# Mutating a minibinder against an archaeal HIT domain-containing protein

The target is a HIT domain-containing protein from Archaea.

Target sequence: MTEDCIFCKIVKGEVKSEKVYENDNFFSVFDVNPAIKGHALVISKKHFETILELPSGLCSEFIDSIKNTALELMKKFNAEGFNLHANNGKVAGQIIPHFHIHIFPRKKDDGFKPCA

Starting binder: QDDYLYEGMEKIDDNTYRYEEGDNSIDIGIYLEEKDGKFTAMLYASVTKKGQEMSDSPPLYTQPADSKEEAINKARELAKIFFKFALDVLKSN

The two are predicted to dock like this:
Amino acid sequence: MTEDCIFCKIVKGEVKSEKVYENDNFFSVFDVNPAIKGHALVISKKHFETILELPSGLCSEFIDSIKNTALELMKKFNAEGFNLHANNGKVAGQIIPHFHIHIFPRKKDDGFKPCA
Amino acid sequence: QDDYLYEGMEKIDDNTYRYEEGDNSIDIGIYLEEKDGKFTAMLYASVTKKGQEMSDSPPLYTQPADSKEEAINKARELAKIFFKFALDVLKSN
Repeated sequence: MTEDCIFCKIVKGEVKSEKVYENDNFFSVFDVNPAIKGHALVISKKHFETILELPSGLCSEFIDSIKNTALELMKKFNAEGFNLHANNGKVAGQIIPHFHIHIFPRKKDDGFKPCA
Repeated sequence: QDDYLYEGMEKIDDNTYRYEEGDNSIDIGIYLEEKDGKFTAMLYASVTKKGQEMSDSPPLYTQPADSKEEAINKARELAKIFFKFALDVLKSN
């Protein structure tokens, strides 16, 4: 029911992106960020727009998807930590109105400024 | 006739179009790839709001197509969707 949703198109297989991790209700894909290697998005398979609509029954699986994505990124990019960032609503900078969270793997002196 | 992706965008290199208004911008790039006799297009998009880059979309690859034009057209449809939402965000303040 979300013909104009880019992330739903990825879920349906109409559009492809490079996957990092996947479970029953969430998947993660690599993004591109010129300031940091290994930027990824964790995306819900069901269409809802913000964390306010995240069903309570999916919260544990959502957290698991973040943990497993972060572990994969830290391993692949030799990172020692990571940041989580989510934009909920247009005013907060959410461009694609489908629930997702950003993960930035981090190393000492990587020059990345997660809060501008 | 329509060499730009959308009204108000300017082609800034062979693959990239930019909408720009003050400190806000939307960049959309479409890059063609050929593999095993099939064509895919990769869409890359970025948004800058008040001078700060916002990354909210991964690179997107179209389904394999039998022609370059078909792959590019699929990517242009995705770009239209992204541009519409990005523009709404830039105008939400």

All structures and outcomes here are computed predictions, with no measured affinities behind them.

## 1. What do M54→P, D88→W and V89→L do to the starting binder?

Result: The mutant is a far poorer predicted binder and cannot be placed reliably on the target. In the starting design, strand residue M54 touches target G93, while on the helix D88 forms a salt bridge with target K90 and V89 meets target K90 and I95. Proline may disrupt the strand, and tryptophan cannot pair with a charge. The starting design remains our template, the best design so far.

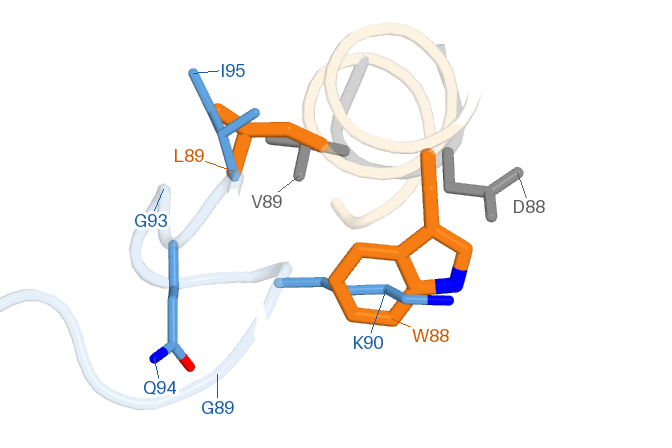
V89→L and D88→W near target K90 and I95, with the mutant laid onto the earlier pose; old side chains are gray, new ones orange and target residues blue. The close-ups each come from a single predicted structure, whose polar contacts are dashed; the text goes by what most predictions agree on, which may be fewer bonds.

## 2. How do S55→H and S57→R fare?

Result: The pair is predicted to be highly deleterious, and no dependable binding pose emerges. The template's S55 hydrogen-bonds to target D31, while loop residue S57 only grazes target D31, L41 and I96. Histidine may be too large to copy that bond, and arginine may suit the partly hydrophobic surroundings poorly.

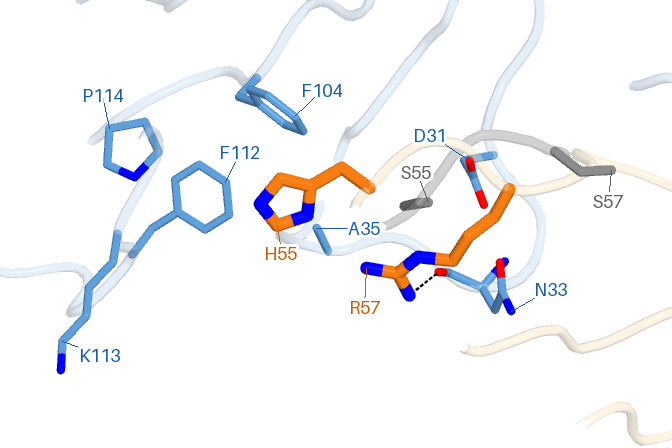
S55→H and S57→R, shown with target D31, N33 and F112.

## 3. What happens with V47→M and F85→L?

Result: This mutant is predicted to bind more tightly and becomes the template. On its strand, M47 touches target I95 as valine did, and on the helix, L85 keeps the contacts with target I95 and P97. Elsewhere, binder E53 gains target P34 and binder F82 loses target I6. Flexible aliphatic side chains may fit around I95 better, but the contacts do not show which mutation helps.

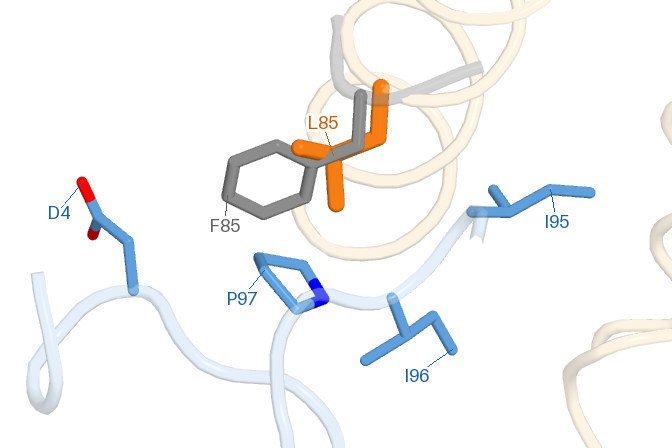
F85→L beside target I95, I96 and P97.

## 4. What is the effect of L60→V, D88→R and N93→V?

Result: The combination underperforms in silico. In the loop, the shorter V60 keeps target I10 and V15 but no longer reaches I6. R88 gives up the salt bridge to target K90 and finds no stable partner, as might be expected when like charges meet. At the binder's tip, V93 now rests against target V91, which apparently does not compensate.

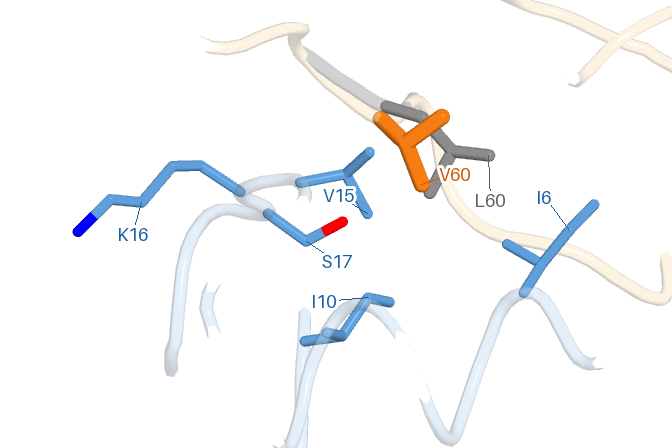
L60→V among target I6, I10 and V15.

## 5. Where do Y44→M, S55→W and V89→Y take the design?

Result: Predicted binding is much weaker. M44 still touches target V32, and Y89 keeps valine's partners, target K90, G93 and I95. W55, however, trades the hydrogen bond to target D31 for contact with I95 and I96. Its neighbor, binder D56, loses its hydrogen bond to target H102, which suggests that the added bulk disturbs a closely fitted polar site.

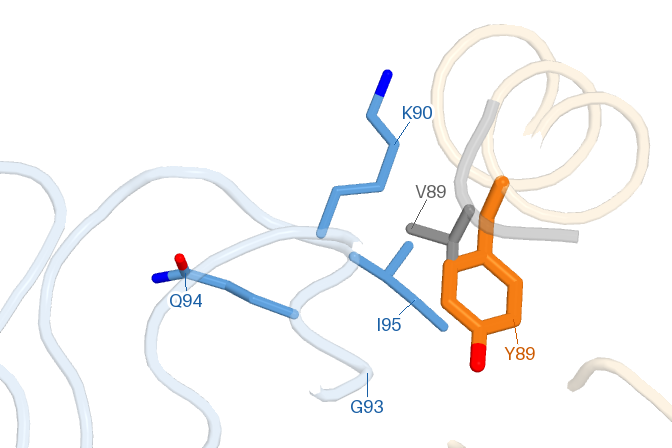
V89→Y beside target K90, G93 and I95.

## 6. What about L60→W with F82→L?

Result: These mutations are predicted to be strongly deleterious, leaving the binder's placement uncertain. The template's L60 sits among target I6, I10 and V15, and its helix residue F82 lies against target I95. Tryptophan could overfill the first site or leucine underfill the second, and this mutant cannot separate the two.

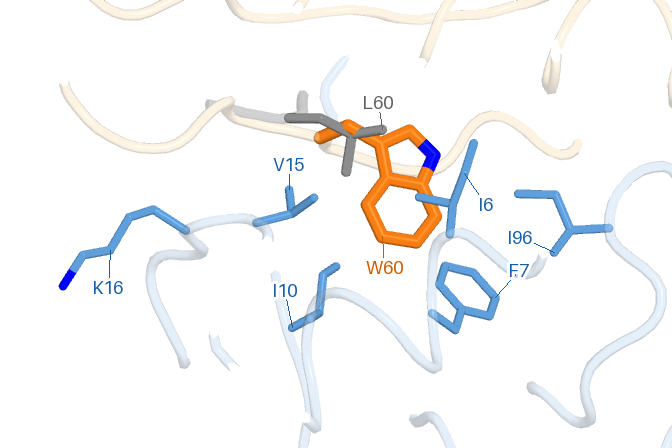
L60→W with target I6, I10 and V15.

## 7. What does S57→M do on its own?

Result: The mutation is predicted to be beneficial and joins the template. Serine hardly reached the target, whereas methionine packs against target I6 and I96. A long, flexible, nonpolar side chain plausibly fills space left empty between these isoleucines. The gain comes even though binder P58 loses contact with target L41, and binder L60 with target V15.

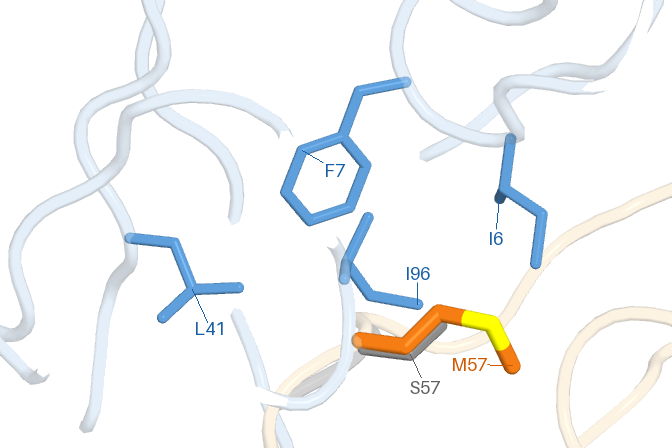
S57→M near target I6, F7, L41 and I96.

## 8. How does the template respond to E53→Y, Y61→K and Q63→L?

Result: The mutant outperforms it in silico, so all three mutations carry forward. Y53 keeps glutamate's contact with target P34, adds N33 and hydrogen-bonds to the backbone of V32. K61 stops packing on target K16 but preserves their backbone-to-backbone hydrogen bond. L63 exchanges a hydrogen bond to the backbone of target G13 for contact with E14 and K16, probably along their nonpolar stems. Broader coverage of these target loops may explain the gain, though no mutation is isolated.

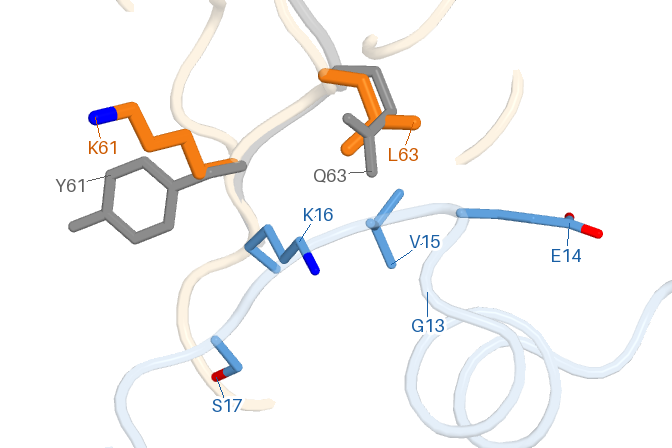
Q63→L and Y61→K along target G13 to S17.

## 9. Does S92→N change anything?

Result: It is predicted to be neutral, and the template keeps serine. Near the end of the binder's helix, S92 only brushes target K90 and V91, and asparagine makes no lasting contact. Swapping small polar residues at the rim seems to matter little.

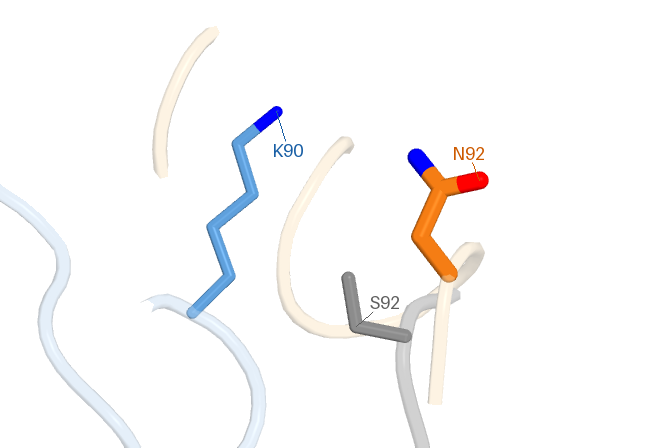
S92→N near target K90.

## 10. What comes of Q52→M, D56→W and K61→W?

Result: The mutant underperforms badly in silico. The template's D56 hydrogen-bonds to target H100 and H102 and to the backbone of I95 and I96. W56 touches target H85, N87, I95 and H102 but makes none of those bonds, which is the likeliest cause of the drop. Added packing by M52 on target A116, and by W61 on target K16 and S17, does not rescue it.

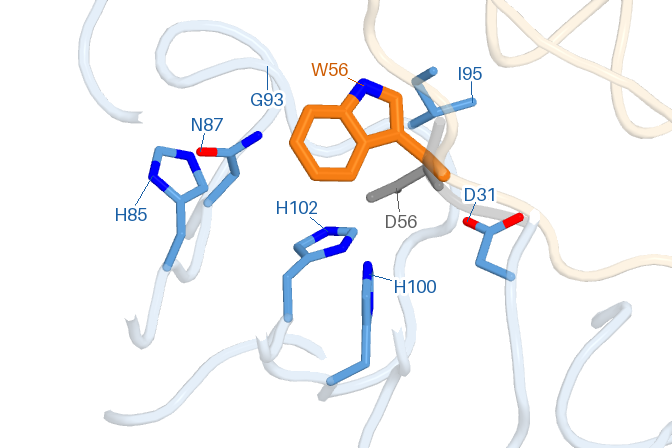
D56→W with target N87, I95, H100 and H102.

## 11. How do P59→W and L60→E affect the loop?

Result: Binding is predicted to be far weaker, with no trustworthy pose. The template's P59 rests on target D31 and V32 and hydrogen-bonds through its backbone to target S17, while L60 touches target I10. Losing proline may loosen the loop, and glutamate would bring a charge to a hydrophobic patch.

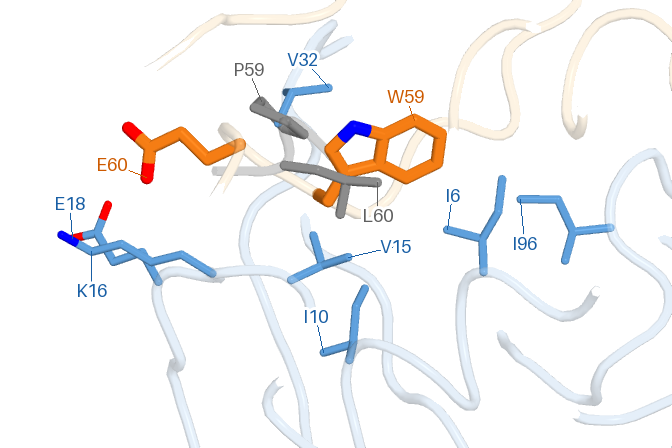
P59→W and L60→E near target I10, V15 and V32.

## 12. What does L63→F do?

Result: Phenylalanine makes a poorer predicted binder. It keeps leucine's contact with target K16 but touches G13 in place of E14. The rigid ring may fit between the E14 and K16 side chains less well than branched leucine, so extra hydrophobic area is not enough.

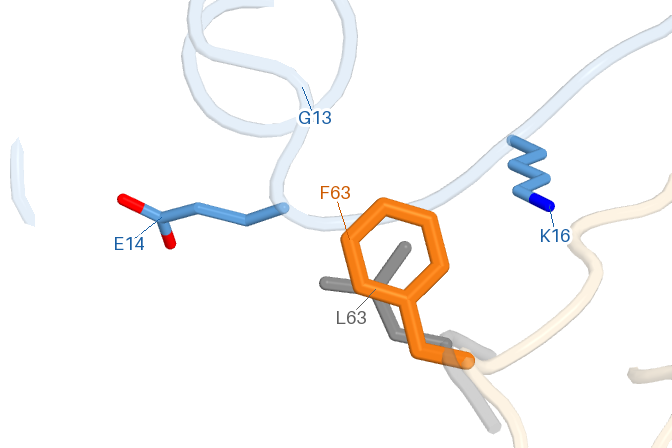
L63→F beside target G13, E14 and K16.

## 13. How do P58→A, K61→Q and L78→M compare with the template?

Result: Together they are predicted to be very deleterious. Binder P58 nestles among target F7, V29 and L41, whereas alanine reaches only V29. Q61 retains the backbone bond to target K16, and M78 retains the helix's contacts with target K9 and V15. That leaves the partly emptied proline pocket as the main suspect.

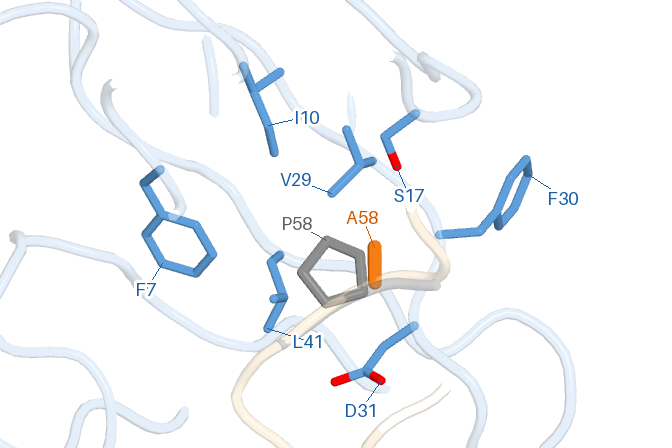
P58→A among target F7, V29 and L41.

## 14. What follows from A86→L?

Result: This single mutation gives a much poorer predicted binder. On the helix, alanine scarcely touches target I95, and leucine packs against it. Yet binder S55 loses its hydrogen bond to target D31, Y53 loses target N33, and D56 loses its packing on target I96. The larger side chain probably shifts the binder at the expense of these contacts.

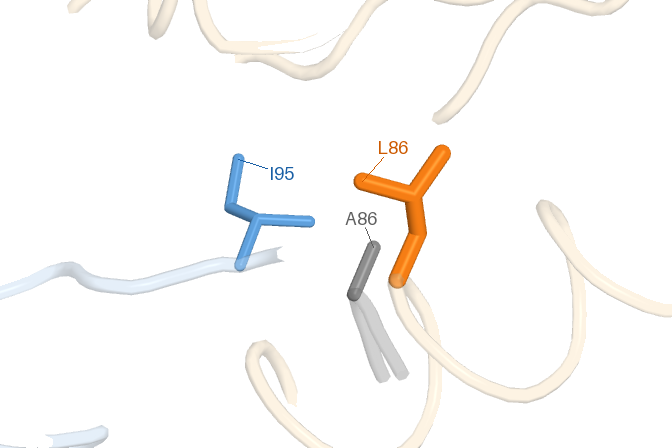
A86→L next to target I95.

## 15. What do P58→Q and L63→Q produce?

Result: The mutant falls far behind in silico and has no convincing pose. The template's P58 fills the hydrophobic pocket of target F7, V29 and L41, and its L63 lies on target E14 and K16. Glutamine at 63 was compatible with a pose in earlier designs, so the polar side chain at 58 is the more likely problem.

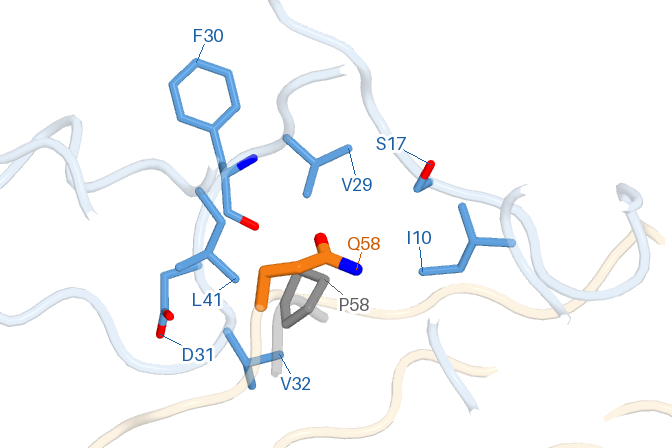
P58→Q with target V29, D31 and L41.

## 16. What is the outcome of Y53→D, K61→Y and L63→Q?

Result: The mutant is predicted to bind more weakly. Positions 61 and 63 return to their starting residues, restoring packing on target K16 and the hydrogen bond to target G13, respectively. D53 hydrogen-bonds to target N33 but lacks tyrosine's contacts with V32 and P34. Binder P58 also slips off target F7 and L41, so the loss may reflect a shifted loop as well as the missing ring.

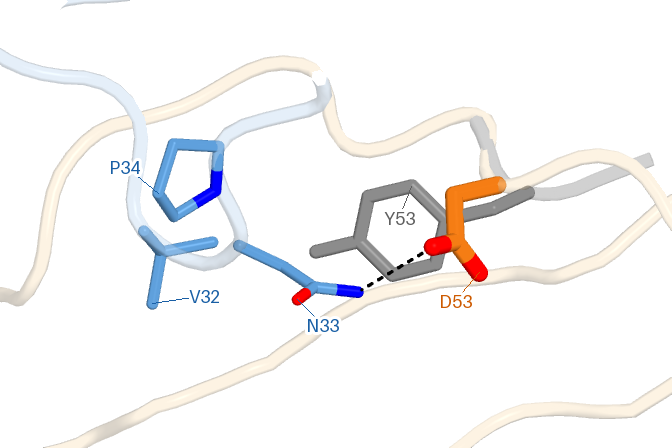
Y53→D beside target V32, N33 and P34.

## 17. What happens with M57→E, I81→R and L85→H?

Result: The set is predicted to be severely deleterious, and the complex cannot be modelled with confidence. In the template, M57 and I81 both touch target I6, and L85 covers target I95, I96 and P97. All three replacements are charged or polar, and burying them against these nonpolar residues is probably costly.

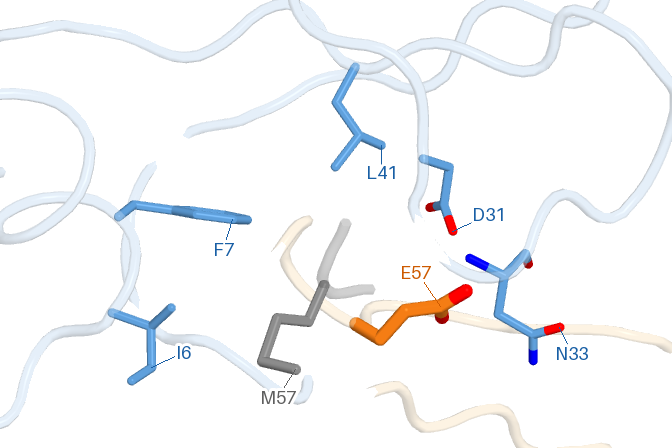
M57→E near target I6, F7 and L41.

## What does this target want from a binder?

The best design is mutant 8, which carries V47→M, E53→Y, S57→M, Y61→K, Q63→L and F85→L and is predicted to bind far more tightly than the start.

Final binder: QDDYLYEGMEKIDDNTYRYEEGDNSIDIGIYLEEKDGKFTAMLYASMTKKGQYMSDMPPLKTLPADSKEEAINKARELAKIFFKLALDVLKSN

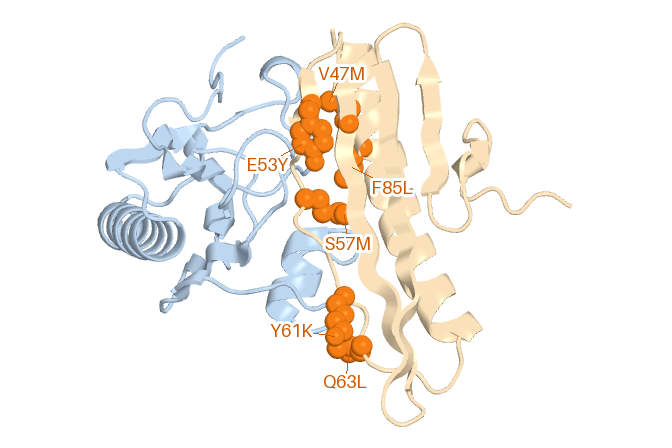
The final complex, with the target pale blue, the binder pale orange and side chains that differ from the start as orange spheres.

The predictions favor a small polar core flanked by well-fitted hydrophobic residues. Binder D56 bonds to target H100, H102 and the I95–I96 backbone, and S55 to target D31. Next come methionine at 57 against target I6, proline at 58 in the F7, V29 and L41 pocket, proline at 59 on V32, and leucine at 60 on I10.

Binder M47, F82, L85 and V89 surround target I95 with nonpolar side chains, while position 86 does better with alanine than leucine. At the edges, the models favor tyrosine at 53 over target P34, leucine at 63 on target E14 and K16, and aspartate at 88 opposite target K90. Position 61 keeps its backbone bond with varied side chains.

The predictions argue against bulk at 55, 56 and 86, replacing the loop prolines, and charges on the hydrophobic patches. Only the preferences at 57, 63 and 86 have support from single mutations, and the rest are inferred from combinations and contacts.